User: How does a nanobody grip a sheet where acids, bases and a few hydrophobic side chains lie close together? The target is a ribosomal subunit interface protein from the Parcubacteria group.

Target sequence: MKIDIFAKNLELTNPIGVFIDNKIGGLAKLFRSDEIIKVKVEIARTTKHHRNGDVYHAEGNLNIDGKLVRAEADDSDIRIAITKVKDALQVEIKKFKEKKKDRARQSKE

Starting nanobody: QVQLQESGGGLVQAGGSLRLSCAVSGITVSDAIMYWYRQAPGKQRELVAIIYRDGDTDYADSAKGRFTISRDNTKNTVYLQMDNLKPEDTAVYYCNARYGGRDYWGQGTQVTVSS

Folding the sequences together gives this model.
């Protein structure tokens, strides 16, 4: 799995980069070892919030066998936002795999 | 205040072409991730094409080889060139911008492909 990281309005520190690699990289278990999967990850500090403290945004985009999958989340903690994105991507990947299995069964019938 | 306005939809025969435009105000298109979605009647909205801030692109298989996303920073506009149109491409097409942690949507433009 190849992970490209973009940061907007915040520093992409080494600990944050490692956290993304571990969390998003954990999704590799959902794919065969011969599959080439590229995930585009964006993290940002939002500039339009006037609440106490910052709000962080995370987004992930990937292409699974021609299906574009997108997940995003906001949180006051960037690591929580990234984790929410990982969980949402996992749900969408599993949905795609189940729909693909269902179509394969229907085409044989 | 960010605004997106789609145009270029219409009725076209199968095999034909259309170019959709998304005019953007309030942000610079190269500072956002820009998306094209479509929604056919009775179906969920589906993502069709992406252009990232760095100009890299990605497509759904249903669009790959037939559709091309691009942008013109001078006009602050995103395009979807749609070639070799098929009846299954009939849908409302939406542009979407991701900027500063927020989604902005246009109101959509109808594309109808007759056989």
């Amino acid at each position: 799995m190849k992970i490209d990281i973009f940061a907007k309005n915040l520093e992409l520190t080494n600990p944050i980069g490692v956290f993304i690699d571990n969390k998003i990289g954990g999704l590799a278990k959902l794919f065969r070892s011969d599959e080439i999967i590229k995930v585009k990850v964006e993290i940002a500090r939002t500039t339009k919030h006037h609440r106490n403290g910052d709000v962080y945004h995370a987004e992930g985009n990937l292409n699974i066998d021609g299906k574009l999958v997108r997940a995003e989340a906001d949180d006051s903690d960037i690591r929580i936002a990234i984790t929410k994105v990982k969980d949402a991507l996992q749900v969408e990947i599993k949905k795609f795999k189940e729909k693909k299995k269902d179509r394969a069964r229907q085409s044989k019938e | 205040q960010v605004q997106l306005q789609e145009s270029g939809g219409g009725l076209v025969q199968a095999g034909g072409s259309l170019r959709l435009s998304c005019a953007v105000s309030g942000i610079t298109v190269s500072d956002a991730i820009m998306y094209w979605y479509r929604q056919a009647p009775g179906k969920q909205r589906e993502l069709v094409a992406i252009i990232y801030r760095d100009g890299d692109t990605d497509y759904a298989d249903s669009a790959k080889g037939r559709f091309t996303i691009s942008r013109d920073n001078t006009k602050n506009t995103v395009y979807l060139q749609m070639d070799n149109l098929k009846p299954e491409d009939t849908a409302v097409y939406y542009c979407n911008a991701r900027y500063g942690g927020r989604d902005y949507w246009g109101q959509g433009t109808q594309v109808t492909v007759s056989s």

Model: Any charge it brings may meet both a partner and a rival, and polar groups that give up water need new hydrogen bonds. Numbering runs sequentially along each chain, with no antibody scheme. All structures and outcomes here come from modelling, and none is confirmed by experiment. Each mutant is compared with the template, the best design so far.

User: What does D103H do in the binder's CDR3?

Model: It is predicted to impair binding severely. D103 forms a salt bridge with target R70, despite lying near the acidic E72. With histidine, the model finds no reliable complex, which suggests that the bridge matters more than the repulsion.

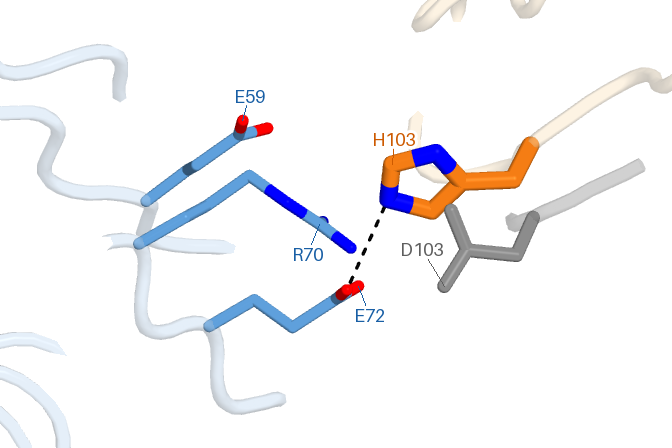
D103H beside target E59, R70 and E72, with the old side chain gray, the new one orange and target residues blue. Here and below, any dashes link polar atoms that lie close in one sampled model; the text counts only contacts that most of the models share.

User: And G101D, in the same loop?

Model: It is predicted to be tolerated, with no real gain, so the template stays. Glycine only grazes target T46, H57 and D74. Aspartate rests against T46 and K48 but approaches the like charge of D74, and these effects may cancel.

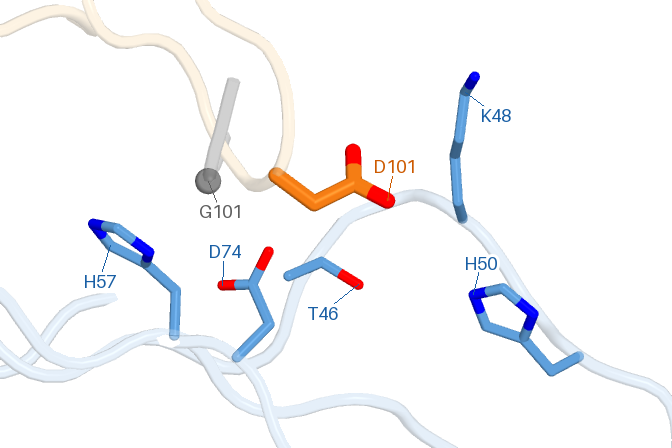
G101D among target T46, K48, H57 and D74.

User: What about R53L in CDR2?

Model: This mutant comes out behind in the prediction. R53 lies against target F6 and forms a salt bridge with E42. Leucine could in principle cover the ring but cannot pair with the acid, and no dependable pose emerges.

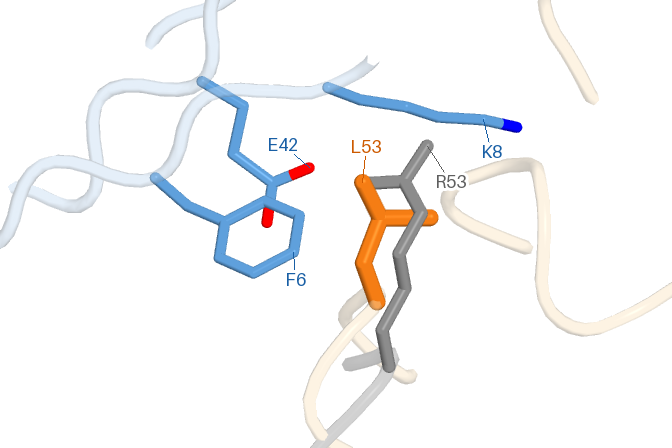
R53L near target F6, K8 and E42.

User: How does R98Y fare in CDR3?

Model: It is predicted to bind worse. R98 touches target H57 and forms salt bridges with E59 and E72, though it sits close to the positive R70. The tyrosine mutant has no convincing pose, so whether charge or shape is responsible remains open.

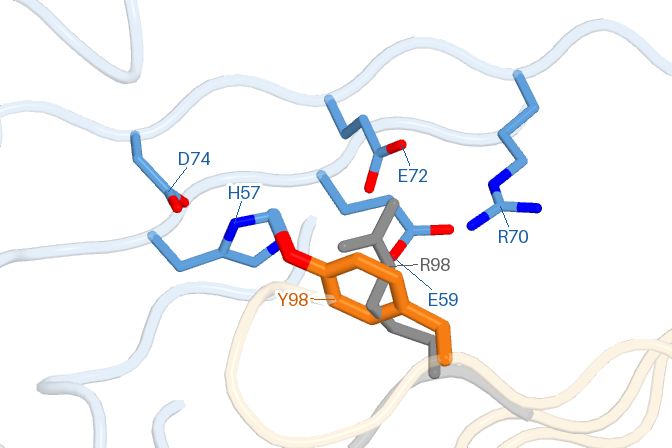
R98Y with target H57, E59, R70 and E72.

User: Does R102F change anything?

Model: The prediction is essentially unchanged, and the swap is not kept. This CDR3 arginine has no steady partner in the template. Phenylalanine leans on target K48, but that contact apparently adds little.

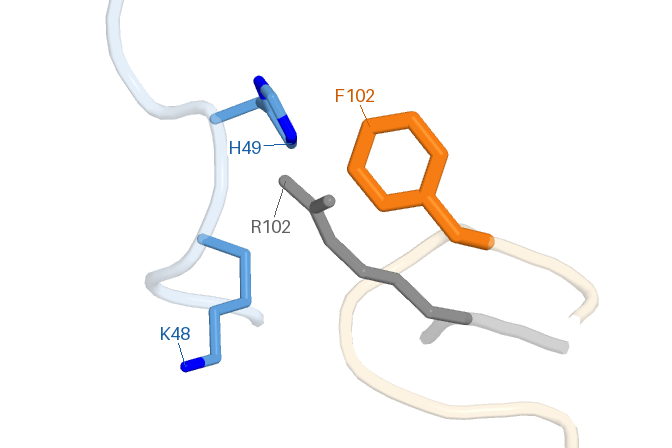
R102F next to target K48 and H49.

User: What happens with N96F?

Model: The modelled interface deteriorates. N96, at the base of CDR3, hydrogen bonds to target R70. Phenylalanine cannot make that bond and needs more room, either of which could explain why its placement on the target is uncertain.

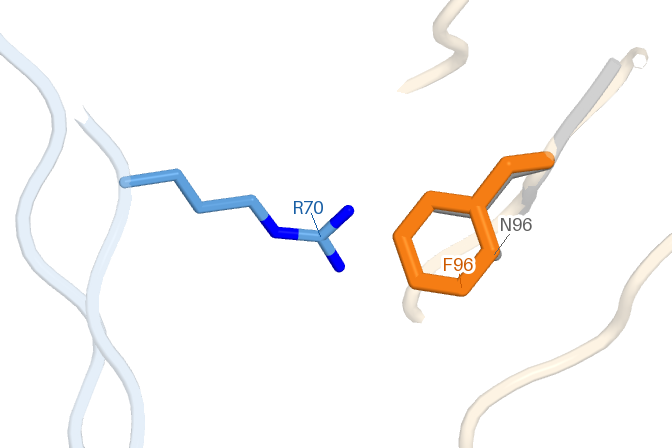
N96F by target R70, with the mutant laid onto the template's pose.

User: And I50Q in CDR2?

Model: It is predicted to be very damaging. I50 sits against target N61 and L68, and the glutamine mutant yields no trustworthy complex. A polar amide is probably a poor replacement for a branched hydrocarbon beside that leucine.

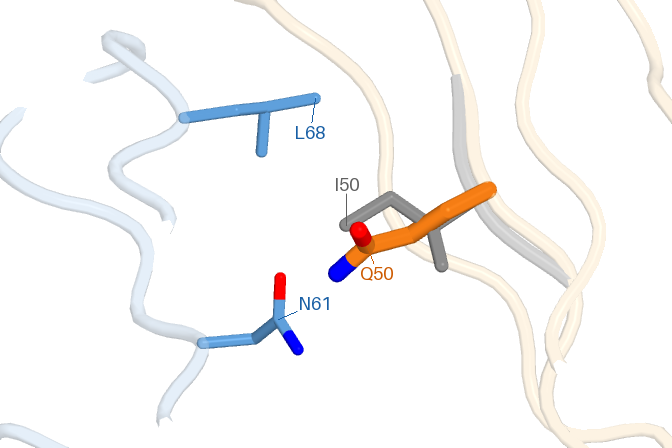
I50Q by target N61 and L68, with the mutant laid onto the template's pose.

User: What does R98S do?

Model: It is predicted to improve binding greatly, and this mutant becomes the template. Serine gives up the salt bridges to target E59 and E72 but hydrogen bonds to E59, and no longer puts a positive charge beside R70. Since tyrosine also removes that charge and falls behind, small size seems to matter too.

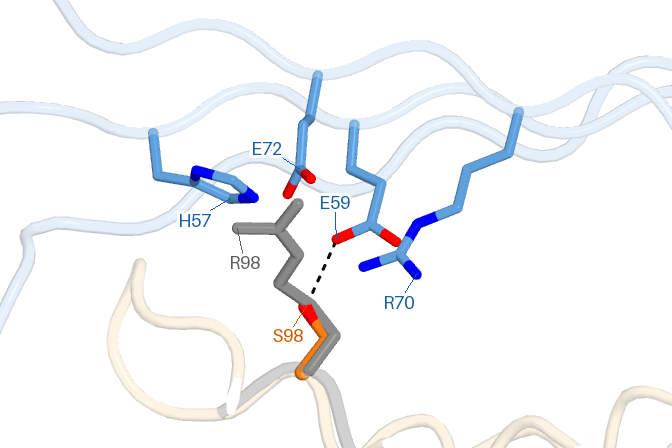
R98S with target H57, E59, R70 and E72.

User: On that template, what about D56G in CDR2?

Model: It comes out about level in the prediction and is not carried forward. D56 forms salt bridges with target K38 and K40, whereas glycine has no lasting contact. Those pairs may be worth little because water competes well for them.

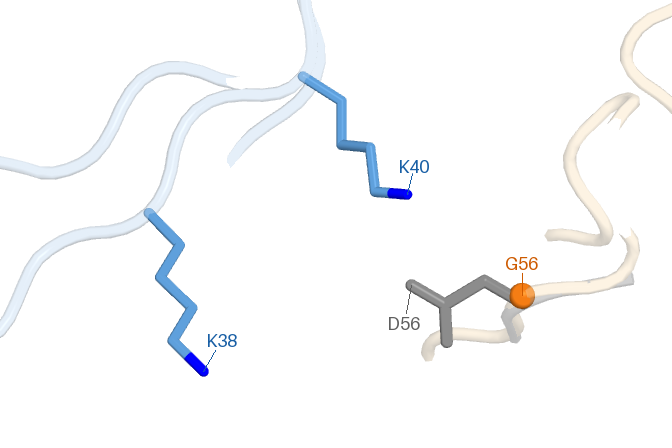
D56G near target K38 and K40.

User: And Y59G, further along?

Model: The mutant is predicted to bind worse. The backbone of binder Y59 hydrogen bonds to target N63, while glycine only brushes N63, G66 and L68. Glycine has the same bonding groups in its backbone, so the tyrosine may serve to hold this stretch in position.

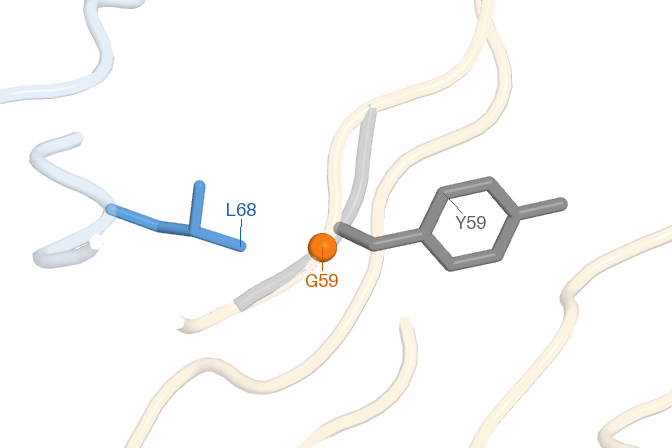
Y59G near target L68.

User: How does N96S compare?

Model: It comes out far behind in the prediction. The hydrogen bond to target R70 disappears, and binder R102 loses the contact it makes with target K48 in this template. Serine is polar but perhaps too short. With both a larger and a smaller residue behind, asparagine's reach and amide look well matched to R70.

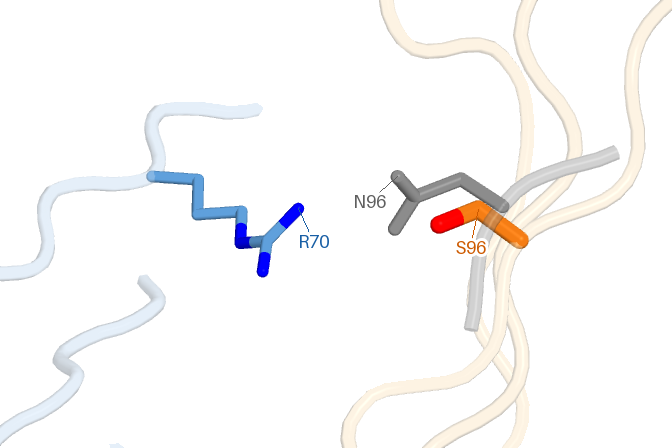
N96S beside target R70.

User: What does G101D do now that S98 is present?

Model: Here it is predicted to impair binding. Aspartate again replaces glycine's glancing contacts by resting on target T46 and K48, close to the negative D74. On the earlier template, binder R98 formed a salt bridge with D74 in this mutant. Serine cannot, which may leave the repulsion uncompensated.

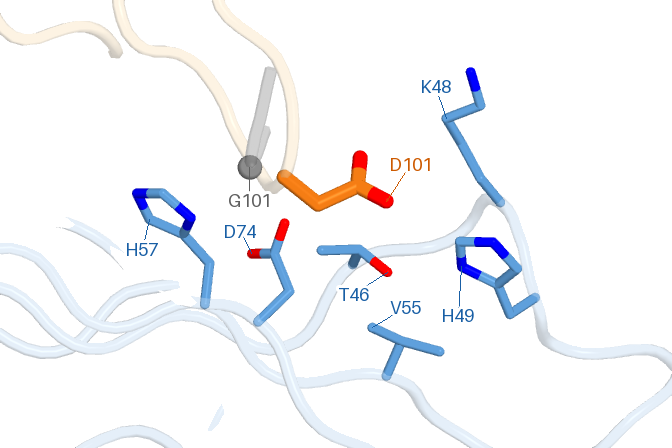
G101D among target T46, K48, H57 and D74.

User: And the opposite charge, G101R?

Model: The modelled interface deteriorates here as well. Arginine lies against target T46 and D74 without forming a salt bridge, and binder R102 loses its contact with K48. As neither charge helps, this spot may favor glycine's small size or flexibility.

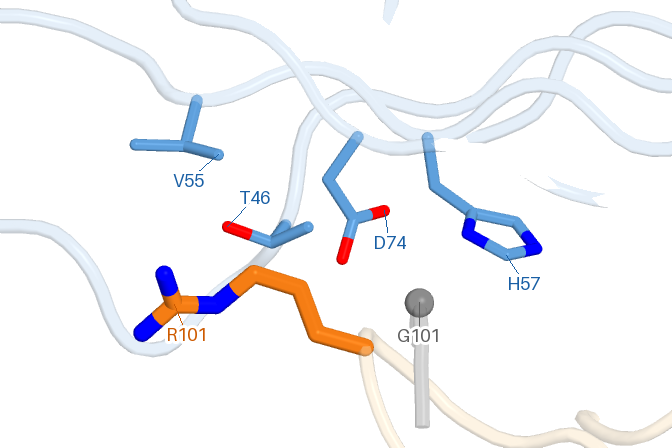
G101R with target T46, V55, H57 and D74.

User: What about D103Y?

Model: It is predicted to be damaging. Tyrosine rests on target E72 but gives up the salt bridge to R70, and a new pair between binder D31 and target K8 does not make up the difference. Together with the histidine mutant, this points to a need for an acid here.

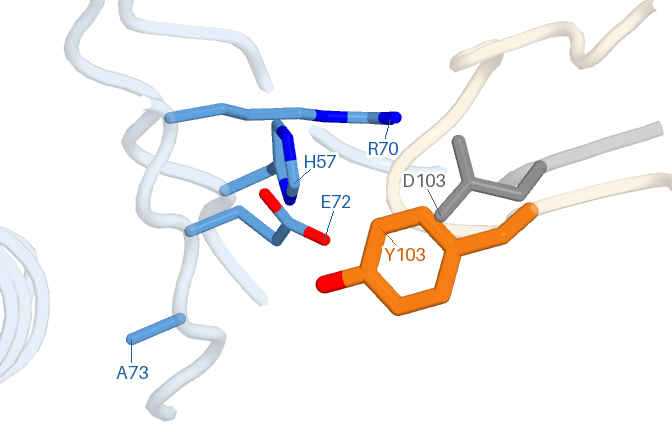
D103Y with target H57, R70 and E72.

User: How does Y35N fare in CDR1?

Model: It is predicted to bind far worse. Y35 hydrogen bonds to target E59, N61 and R70 and lies against the latter two. Asparagine probably lacks the length and flat surface to do the same, and the model cannot place the mutant with confidence.

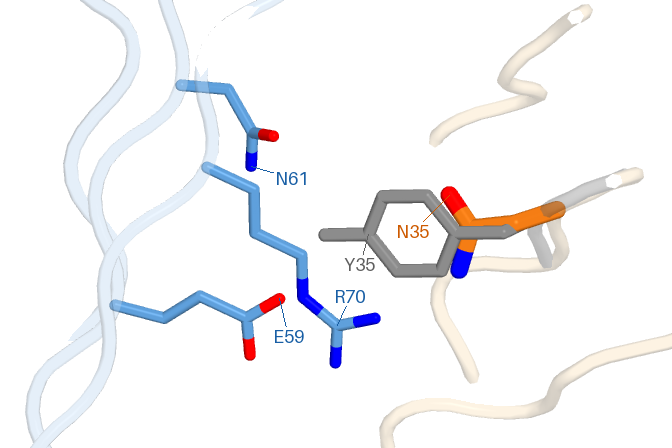
Y35N by target E59, N61 and R70, with the mutant laid onto the template's pose.

User: And G100D in CDR3?

Model: The modelled interface improves greatly, and the swap is kept. Glycine makes a backbone-to-backbone hydrogen bond with target T47. Aspartate nestles against T46 and T47 and hydrogen bonds to both the side chain and backbone of T47, plausibly anchoring that loop. The gain comes even though binder D54 loses its salt bridge to target K40.

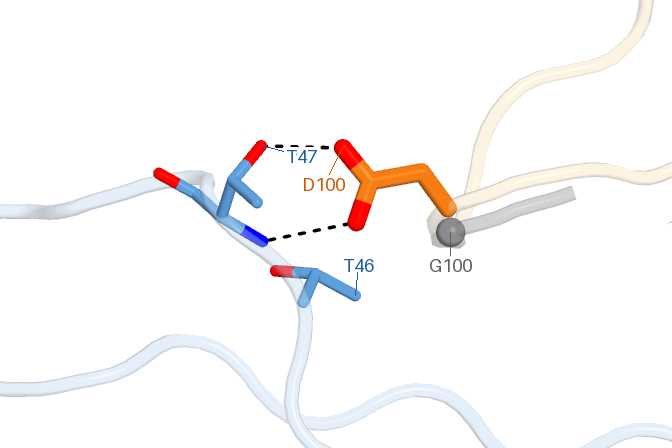
G100D against target T46 and T47.

User: Which design is best overall?

Model: R98S+G100D, which is predicted to bind far better than the starting nanobody.

Final sequence: QVQLQESGGGLVQAGGSLRLSCAVSGITVSDAIMYWYRQAPGKQRELVAIIYRDGDTDYADSAKGRFTISRDNTKNTVYLQMDNLKPEDTAVYYCNASYDGRDYWGQGTQVTVSS

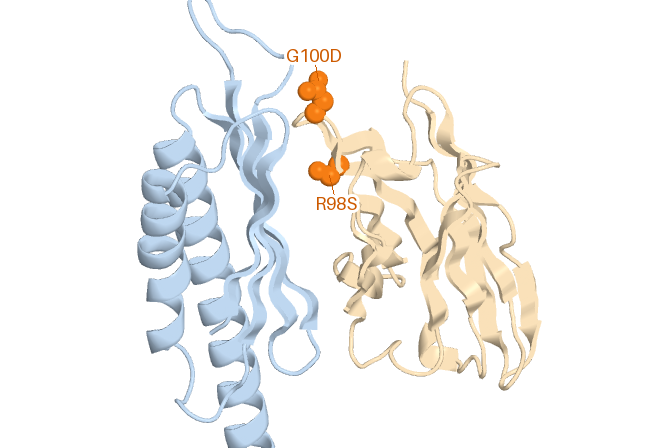
The final complex, with the target pale blue, the binder pale orange and the side chains changed by R98S+G100D as orange spheres.

User: So what does this target want from a binder?

Model: The predictions favor surrounding target R70 with well-fitted partners: tyrosine at binder position 35, asparagine at 96 and an acid at 103. They also favor hydrophobic I50 against target L68, R53 reaching target F6 and E42, and tyrosine at 59 where the backbone meets target N63. In CDR3, they prefer a small polar serine at 98 facing target E59, aspartate at 100 for target T47, and glycine at 101.

The modelled interface is more forgiving at binder positions 56 and 102. The predictions argue against bulk at 98, charged side chains at 101, a polar replacement for I50, and any swap that removes a bond to target R70. A salt bridge is not valuable by default here: its predicted worth depends on the partner and on what surrounds it.